Q: Ribosome-binding factor A poses a mixed chemical problem at this site: a strand with backbone groups available for hydrogen bonds, flanked by helices that carry both greasy and charged side chains. How does a 72-residue minibinder meet all of that?

The target is: MPSIQHKRKEAAYLRAVSNIVLEEITNANVSLPTVTDAKLSNDGSHLNVYVTFSKNKEKSLEALIGTEGFVRSRLATIKVQRIVPAVHFKIDESADKGQRINNILEEIKNERKS

The starting binder is: QTETFYFDYKNEKEFKESLDFFLDELEKAKAEGKGKASLVAFVEKDEDGDYIYRVAFRYEGDLPARLKKKLQ

Predicted structure:
């Protein structure tokens, strides 16, 4: 069970990664990304960042994965913990978060076509 | 000149309305060519397990007057 400190680190990294992604989205192959979660490994060396996209999930993920090194370098400038975790972007396929967000994005797309 | 705006919602309908608004603003920025807009959504859970939805909107350039009144 993660400690309070561990949960605080995860929340800090969720915000930081979301901001970095916001600042670095200039790629036409990345549809509107939604960052749904960040999970830090027990030893703090790996950060799994869960995302979904409005469309073209595979191509959008590939583009975002290409930024993992840059994202890690930006994380080095904040004071969350002593080591800087390696960043891994993954599609959120959870039934509660990923599905809910995808439904909202689909509703928006359908309303715009009408 | 770069400004970033954050909006938090507990309600999915309000979150959706916010996304819809800022998606329109992304299209306007592309059509006008005066600045660049970026949009990211993200989700947090509070300690009770309830979702907190956040919309982050970033604008590079001179913020249009219509947005200044609404966002500032």
């Amino acid at each position: 069970m993660p400690s309070i400190q561990h949960k605080r680190k995860e929340a800090a990294y969720l915000r930081a990664v979301s901001n970095i992604v916001l600042e670095e989205i200039t790629n036409a192959n990345v549809s509107l990304p939604t960052v749904t979660d960040a999970k830090l490994s027990n030893d703090g060396s790996h950060l799994n960042v869960y995302v979904t996209f409005s469309k073209n999930k595979e191509k959008s993920l590939e583009a975002l994965i290409g930024t993992e090194g840059f994202v890690r370098s930006r994380l080095a400038t904040i004071k969350v913990q002593r080591i800087v975790p390696a960043v891994h972007f993954k599609i959120d396929e959870s039934a509660d978060k990923g599905q809910r967000i995808n439904n909202i994005l689909e509703e928006i797309k359908n309303e715009r076509k009408s | 000149q770069t400004e970033t705006f954050y909006f938090d919602y507990k309600n999915e309908k309000e979150f959706k309305e916010s996304l819809d608004f800022f998606l329109d603003e992304l299209e306007k920025a592309k059509a006008e060519g005066k600045g660049k807009a970026s949009l990211v959504a993200f989700v947090e859970k509070d300690e009770d397990g309830d979702y907190i939805y956040r919309v982050a909107f970033r604008y590079e350039g001179d913020l249009p007057a219509r947005l200044k009144k609404k966002l500032q």

A: Every structure and outcome here reflects how a prediction model sees the interface, and none is a laboratory measurement. The binder's second strand pairs with the target's strand through A41 and V43. Its first helix lays F15, L19 and L23 against target I104, I108 and L32, with salt bridges nearby. Each round alters the best design so far, called the template, and is judged against it.

Q: What does E12Q do in the binder's helix?

A: Predicted affinity falls. E12 forms a salt bridge with target R100 and rests against I104, whereas the variant has no reliable placement. Glutamine is similar in size but neutral, which suggests that the charge matters.

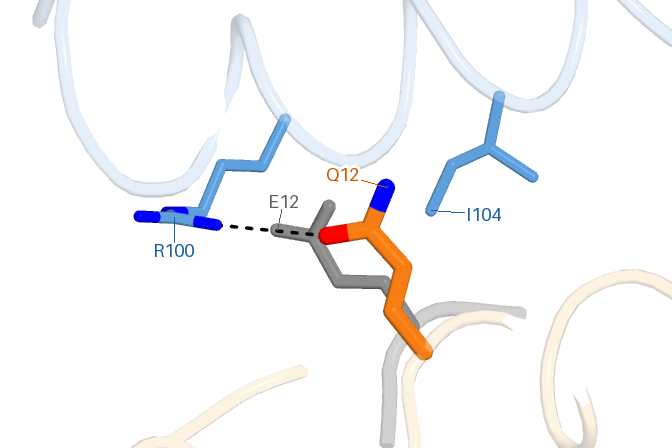
E12Q is shown with the old side chain in gray, the new one in orange, and target R100 and I104 in blue. Each close-up shows one of several predicted models, with close polar atoms joined by dashes; the text goes by what most predictions agree on, which may be fewer bonds.

Q: And L19V, further along that helix?

A: It is expected to hurt. L19 touches target I108, and the shorter valine may not reach as far. It also suits helices less well, though the variant's pose is too uncertain to settle the cause.

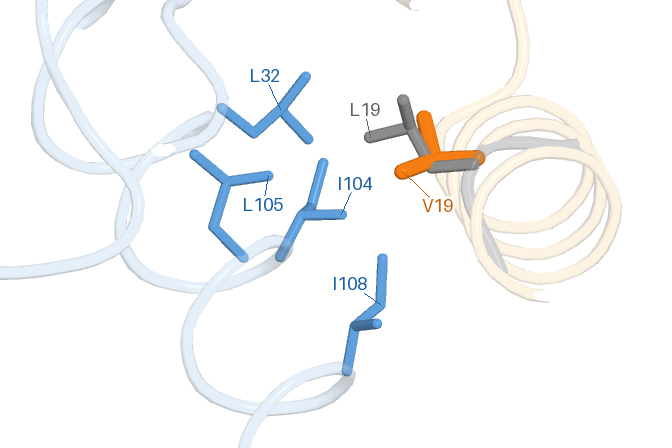
L19V is shown with target L32, I104, L105 and I108.

Q: How does E12F+E27D fare?

A: The pair comes out behind in the prediction. The two glutamates pair with target R100 and R112, respectively. One change removes a charge and the other shortens its reach, but no dependable pose emerges, and their effects cannot be separated.

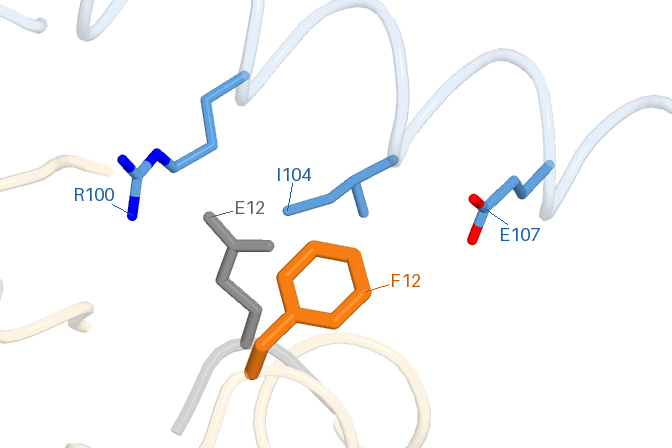
E12F appears beside target R100, I104 and E107.

Q: What about Y6F+E12D?

A: Predicted affinity is about level, so the template stays. On the binder's first strand, Y6 hydrogen-bonds to target N19, while F6, lacking the hydroxyl, leans on L22. D12 loses contact with target I104 but keeps the bridge to R100. That fits a need for negative charge, although the two changes could offset each other.

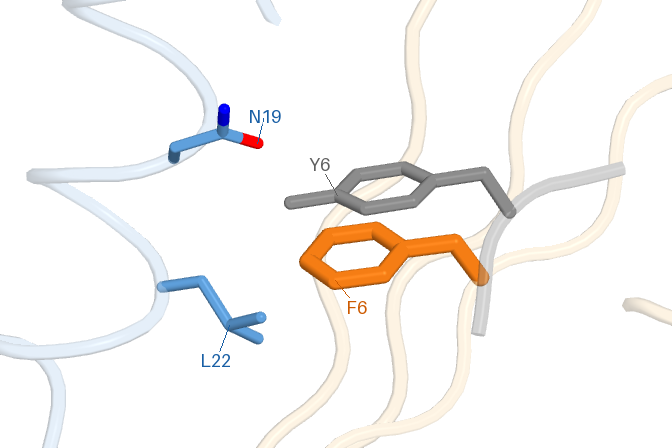
Y6F is drawn with target N19 and L22.

Q: What happens with E12N?

A: It is predicted to destabilize the complex, and the binder's placement becomes uncertain. Asparagine resembles aspartate in size but cannot form a salt bridge with target R100, again pointing to charge.

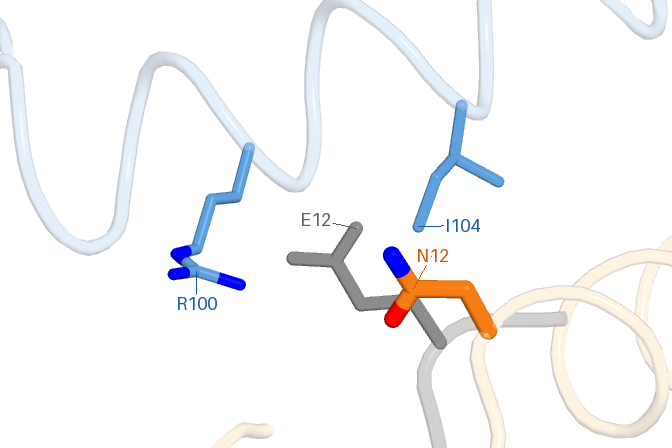
E12N is shown near target R100 and I104.

Q: And S38V+V43L, on the binder's second strand?

A: This lowers predicted affinity. S38 only grazes target L22 and I25, while V43 shares backbone hydrogen bonding with V35 and touches I101. Leucine favors strands less than valine does, but with no trustworthy pose, neither change can be singled out.

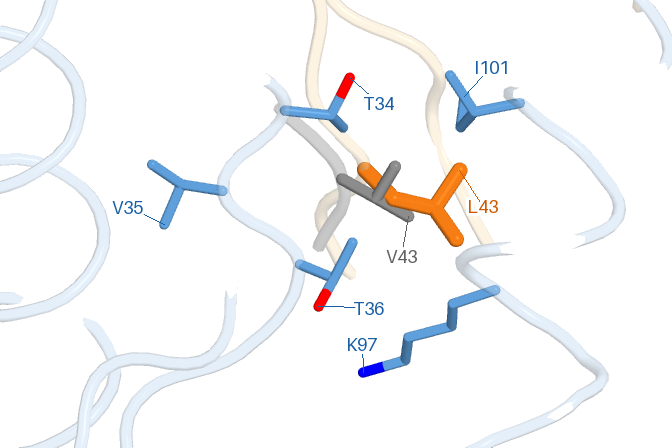
V43L is shown among target T34, V35, T36, K97 and I101.

Q: How does E12W compare?

A: It trails the template in the prediction and has no settled pose. The large ring could in principle cover target I104, but apparently cannot make up for the missing bridge to R100.

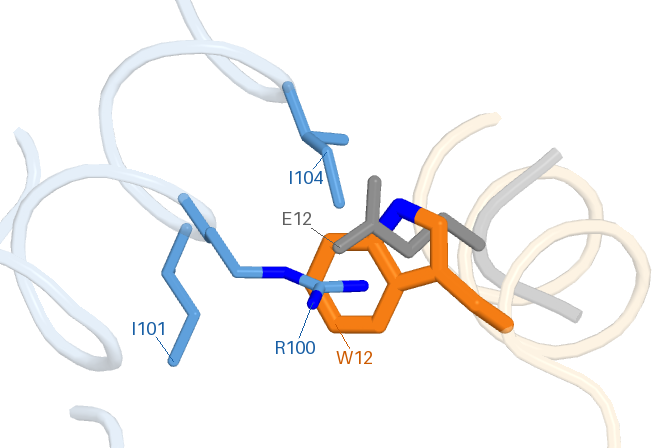
E12W appears with target R100, I101 and I104.

Q: What does E44M do?

A: The change is expected to hurt. E44, on the second strand, lies against target L14 and pairs with R15. Methionine keeps a flexible chain but drops the charge, a plausible cause that the uncertain pose cannot confirm.

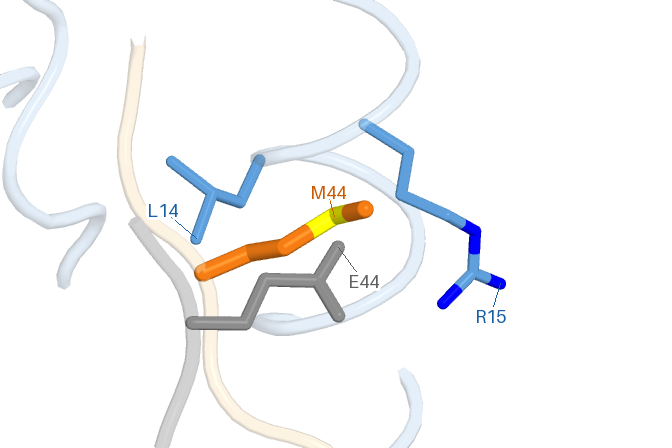
E44M is drawn beside target L14 and R15.

Q: What about E17D+L26Q in the binder's helix?

A: Predicted affinity rises, and both changes enter the template. Neither position holds a steady target contact before or after. Elsewhere, binder Y6 loses packing against target N19, K16 its bridge to E107, and D20 its backbone hydrogen bond to R112. The contacts do not explain the gain.

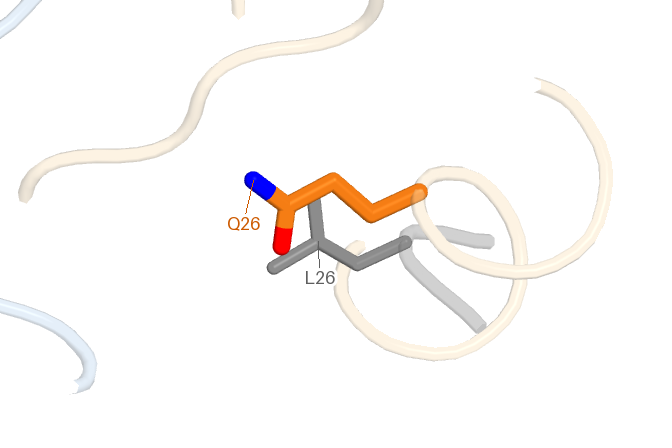
L26Q is shown with no target residue close enough to draw.

Q: And F42W on the second strand?

A: It comes out far ahead in the prediction and is carried forward. F42 contacts target S18 and V35; tryptophan keeps both and also reaches L14. The larger ring probably buries more nonpolar surface between the target's helix and strand, even though binder V40 loses touch with target V21.

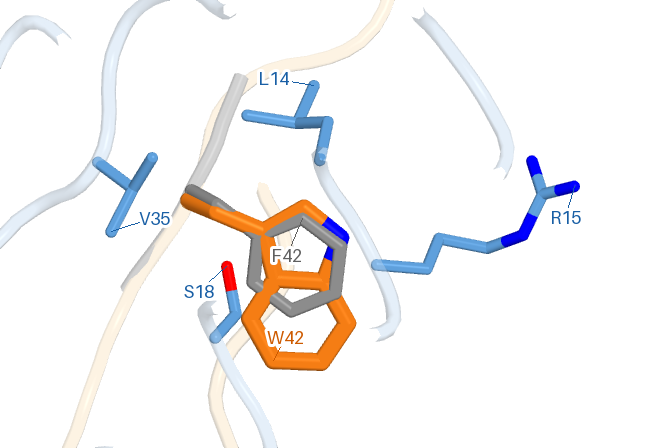
F42W is shown among target L14, R15, S18 and V35.

Q: What follows from W42F+V43L?

A: Predicted affinity falls sharply. F42 gives up target L14, while L43 keeps valine's contacts with target V35, K97 and I101. Binder V40 regains target V21, and target R112 trades packing with binder L23 for a bridge to D20. Given the previous round, losing tryptophan probably explains much of the drop; leucine's share is unknown.

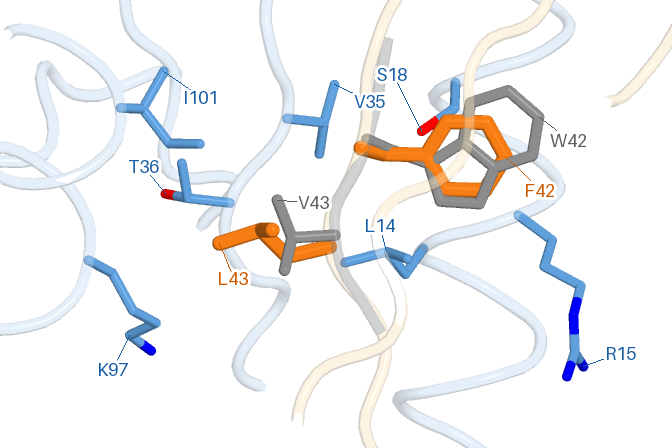
W42F+V43L is drawn with target residues including L14, S18, V35, K97 and I101.

Q: How does A41F fare?

A: It is predicted to destabilize the complex greatly, leaving no credible pose. A41 hydrogen-bonds through its backbone to target P33 and V35 and sits against T34. A phenyl ring may be too bulky to let the strands come together.

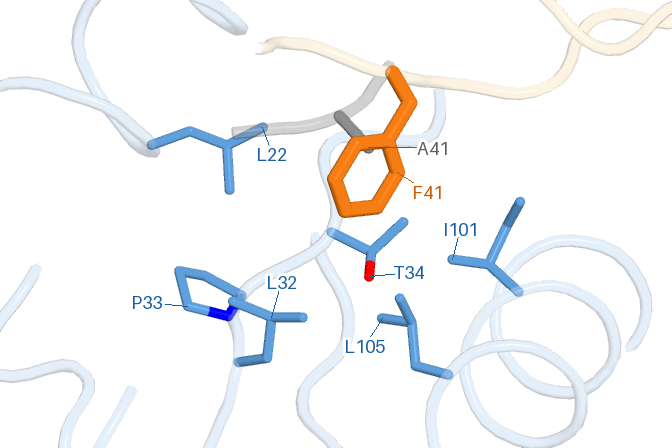
A41F appears with target L22, L32, P33, T34, I101 and L105.

Q: And K16F+E44F?

A: That variant lands far behind in the prediction and cannot be placed reliably. Binder K16 runs along target I104, E107 and I108 and bridges to E111, while E44 pairs with target R15. Both combine packing with charge, and phenylalanine can offer only packing, so either loss could matter.

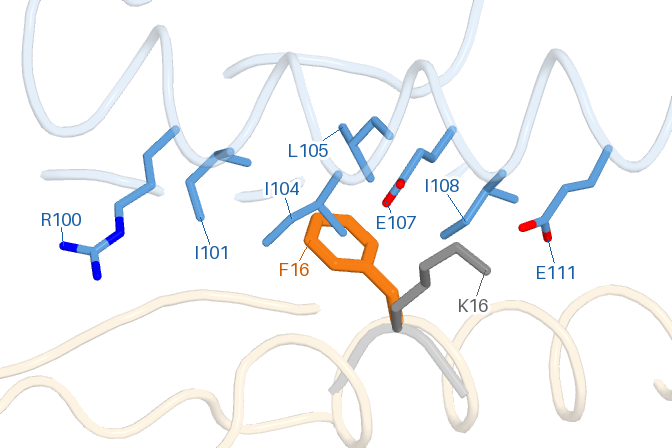
K16F, laid onto the earlier design's pose, is shown with target residues including I104, E107, I108 and E111.

Q: What does R54N do on the third strand?

A: It is expected to help, and it joins the template. Neither residue makes a lasting target contact here. In the starting design, however, R54 lies near target R15, so relief of repulsion between positive charges is a possible reason.

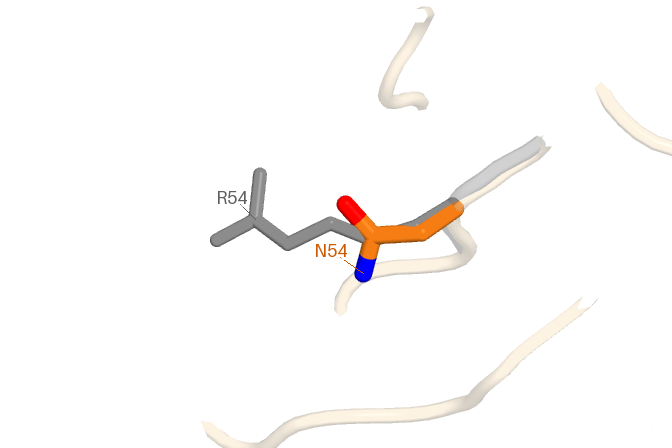
R54N is shown without target residues, as none is near enough.

Q: How about S38Y+A41V?

A: Predicted affinity drops. Y38 rests on target I25 and T26, which serine only brushes, and V41 preserves the strand pairing and the contact with target T34. The binder's helix contacts shift: among other differences, F15 gains target I101, while E12 loses I104 and L23 loses R112. Added bulk may disturb how the helix sits, but neither change is isolated.

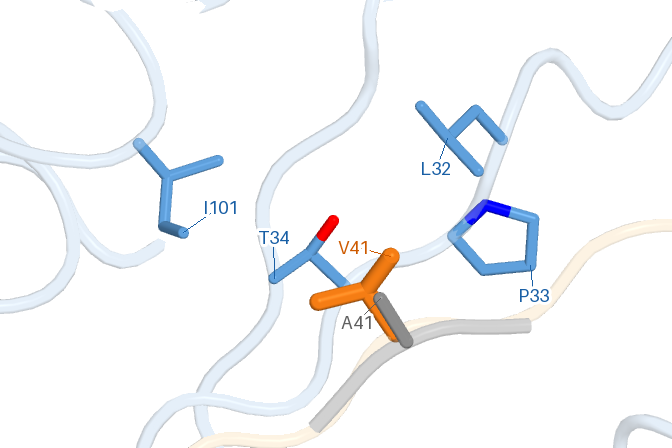
A41V is drawn with target L32, P33, T34 and I101.

Q: And L39Y, on the second strand?

A: It comes out behind in the prediction. Tyrosine keeps leucine's contact with target L32, hydrogen-bonds to that residue's backbone and reaches P33. Binder D20 and V43 also gain contacts, with target R112 and T36, but binder L23 loses L32. Perhaps the ring displaces packing worth more than it adds.

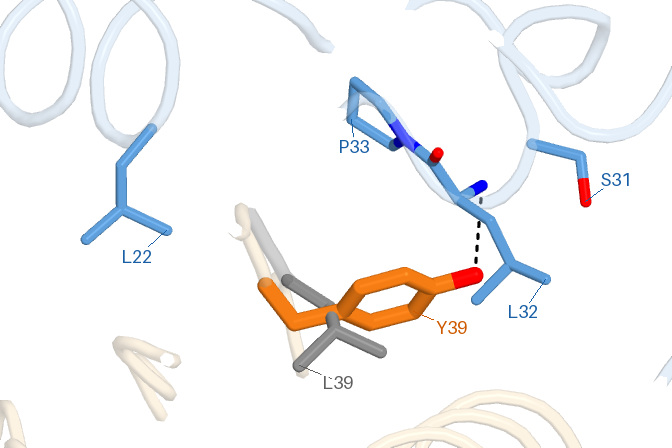
L39Y appears beside target L22, S31, L32 and P33.

Q: What happens with E12W+E44F?

A: The pair is expected to hurt badly, and no clear pose remains. It removes the acids that pair with target R100 and R15. The result agrees with the earlier single changes that neutralize either position.

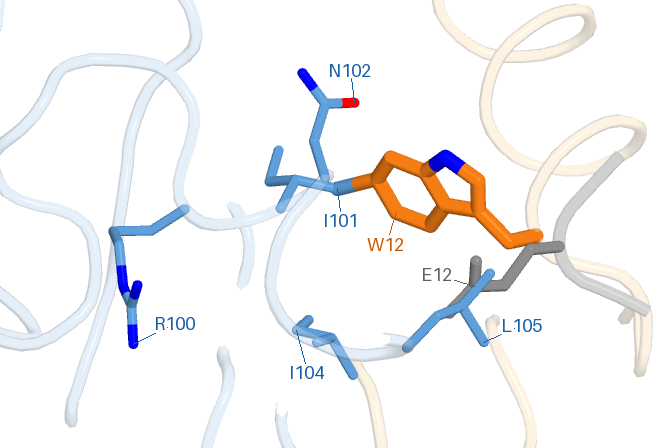
E12W is shown with target R100, I101, N102, I104 and L105.

Q: How does V40W+Y53V compare?

A: Predicted affinity falls steeply. V40 nestles against target L22 and P33, and Y53, on the third strand, touches I101. Tryptophan may crowd the first spot and valine leave a gap at the second, but the variant's placement is too doubtful to tell.

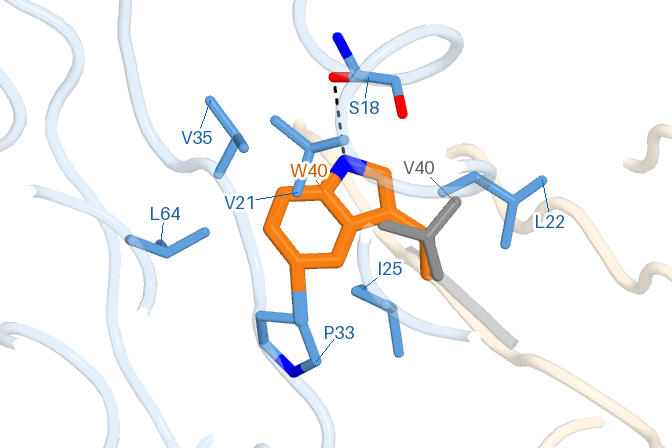
V40W is drawn among target residues including V21, L22, I25, P33 and V35.

Q: What does A41K do?

A: It is predicted to be strongly destabilizing, with no dependable pose. Lysine puts a long, charged chain where alanine's methyl meets target T34. As with phenylalanine, crowding of the paired strands is a reasonable inference, and burying a charge could add to the cost.

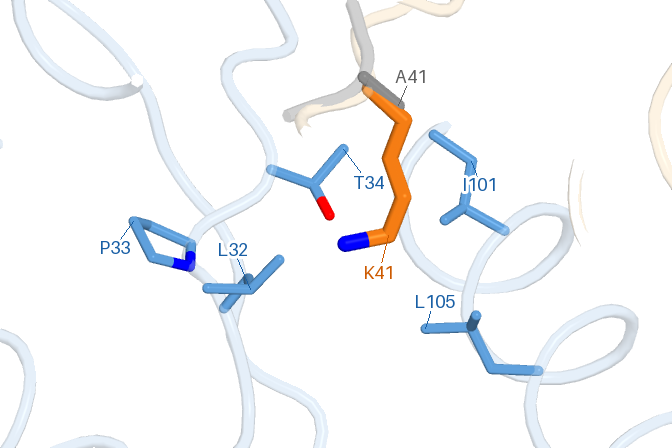
A41K appears with target L32, P33, T34, I101 and L105.

Q: Which design is best overall?

A: The one carrying E17D+L26Q+F42W+R54N. It comes out far ahead of the start in the prediction, with a confidently modelled interface.

Its sequence is: QTETFYFDYKNEKEFKDSLDFFLDEQEKAKAEGKGKASLVAWVEKDEDGDYIYNVAFRYEGDLPARLKKKLQ

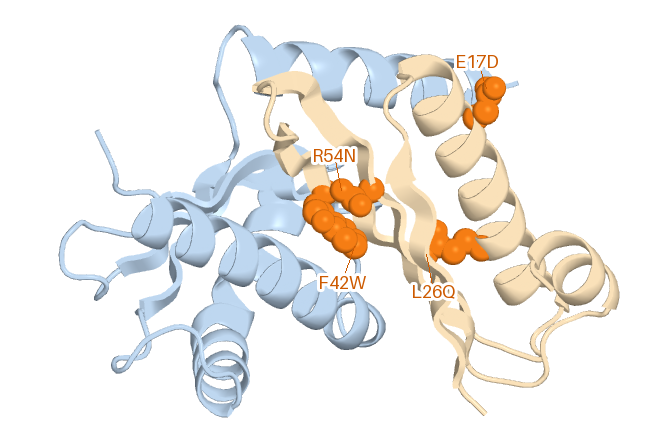
The whole final complex is shown with the target in pale blue, the binder in pale orange and the side chains that differ from the start as orange spheres.

Q: So what does this target want from a binder?

A: The predictions favor a strand paired closely with target P33 and V35, with a small alanine at binder position 41 and valine retained at 43. Between them, they favor tryptophan at 42, spanning target L14, S18 and V35. On the binder's helix, leucine at 19 suits target I108 better than valine does.

Around that core, they favor acids at binder positions 12 and 44, facing target R100 and R15, and neutral asparagine over arginine at 54. The best design also keeps K16 opposite target E111, and D24 and E27 opposite R112, though no round isolates those bridges.

The predictions argue against neutralizing binder E12 or E44, putting a large residue at 41, or assuming that extra contacts help, as L39Y shows. Added bulk at 38 and 40 also fares poorly, though only in combination with other changes.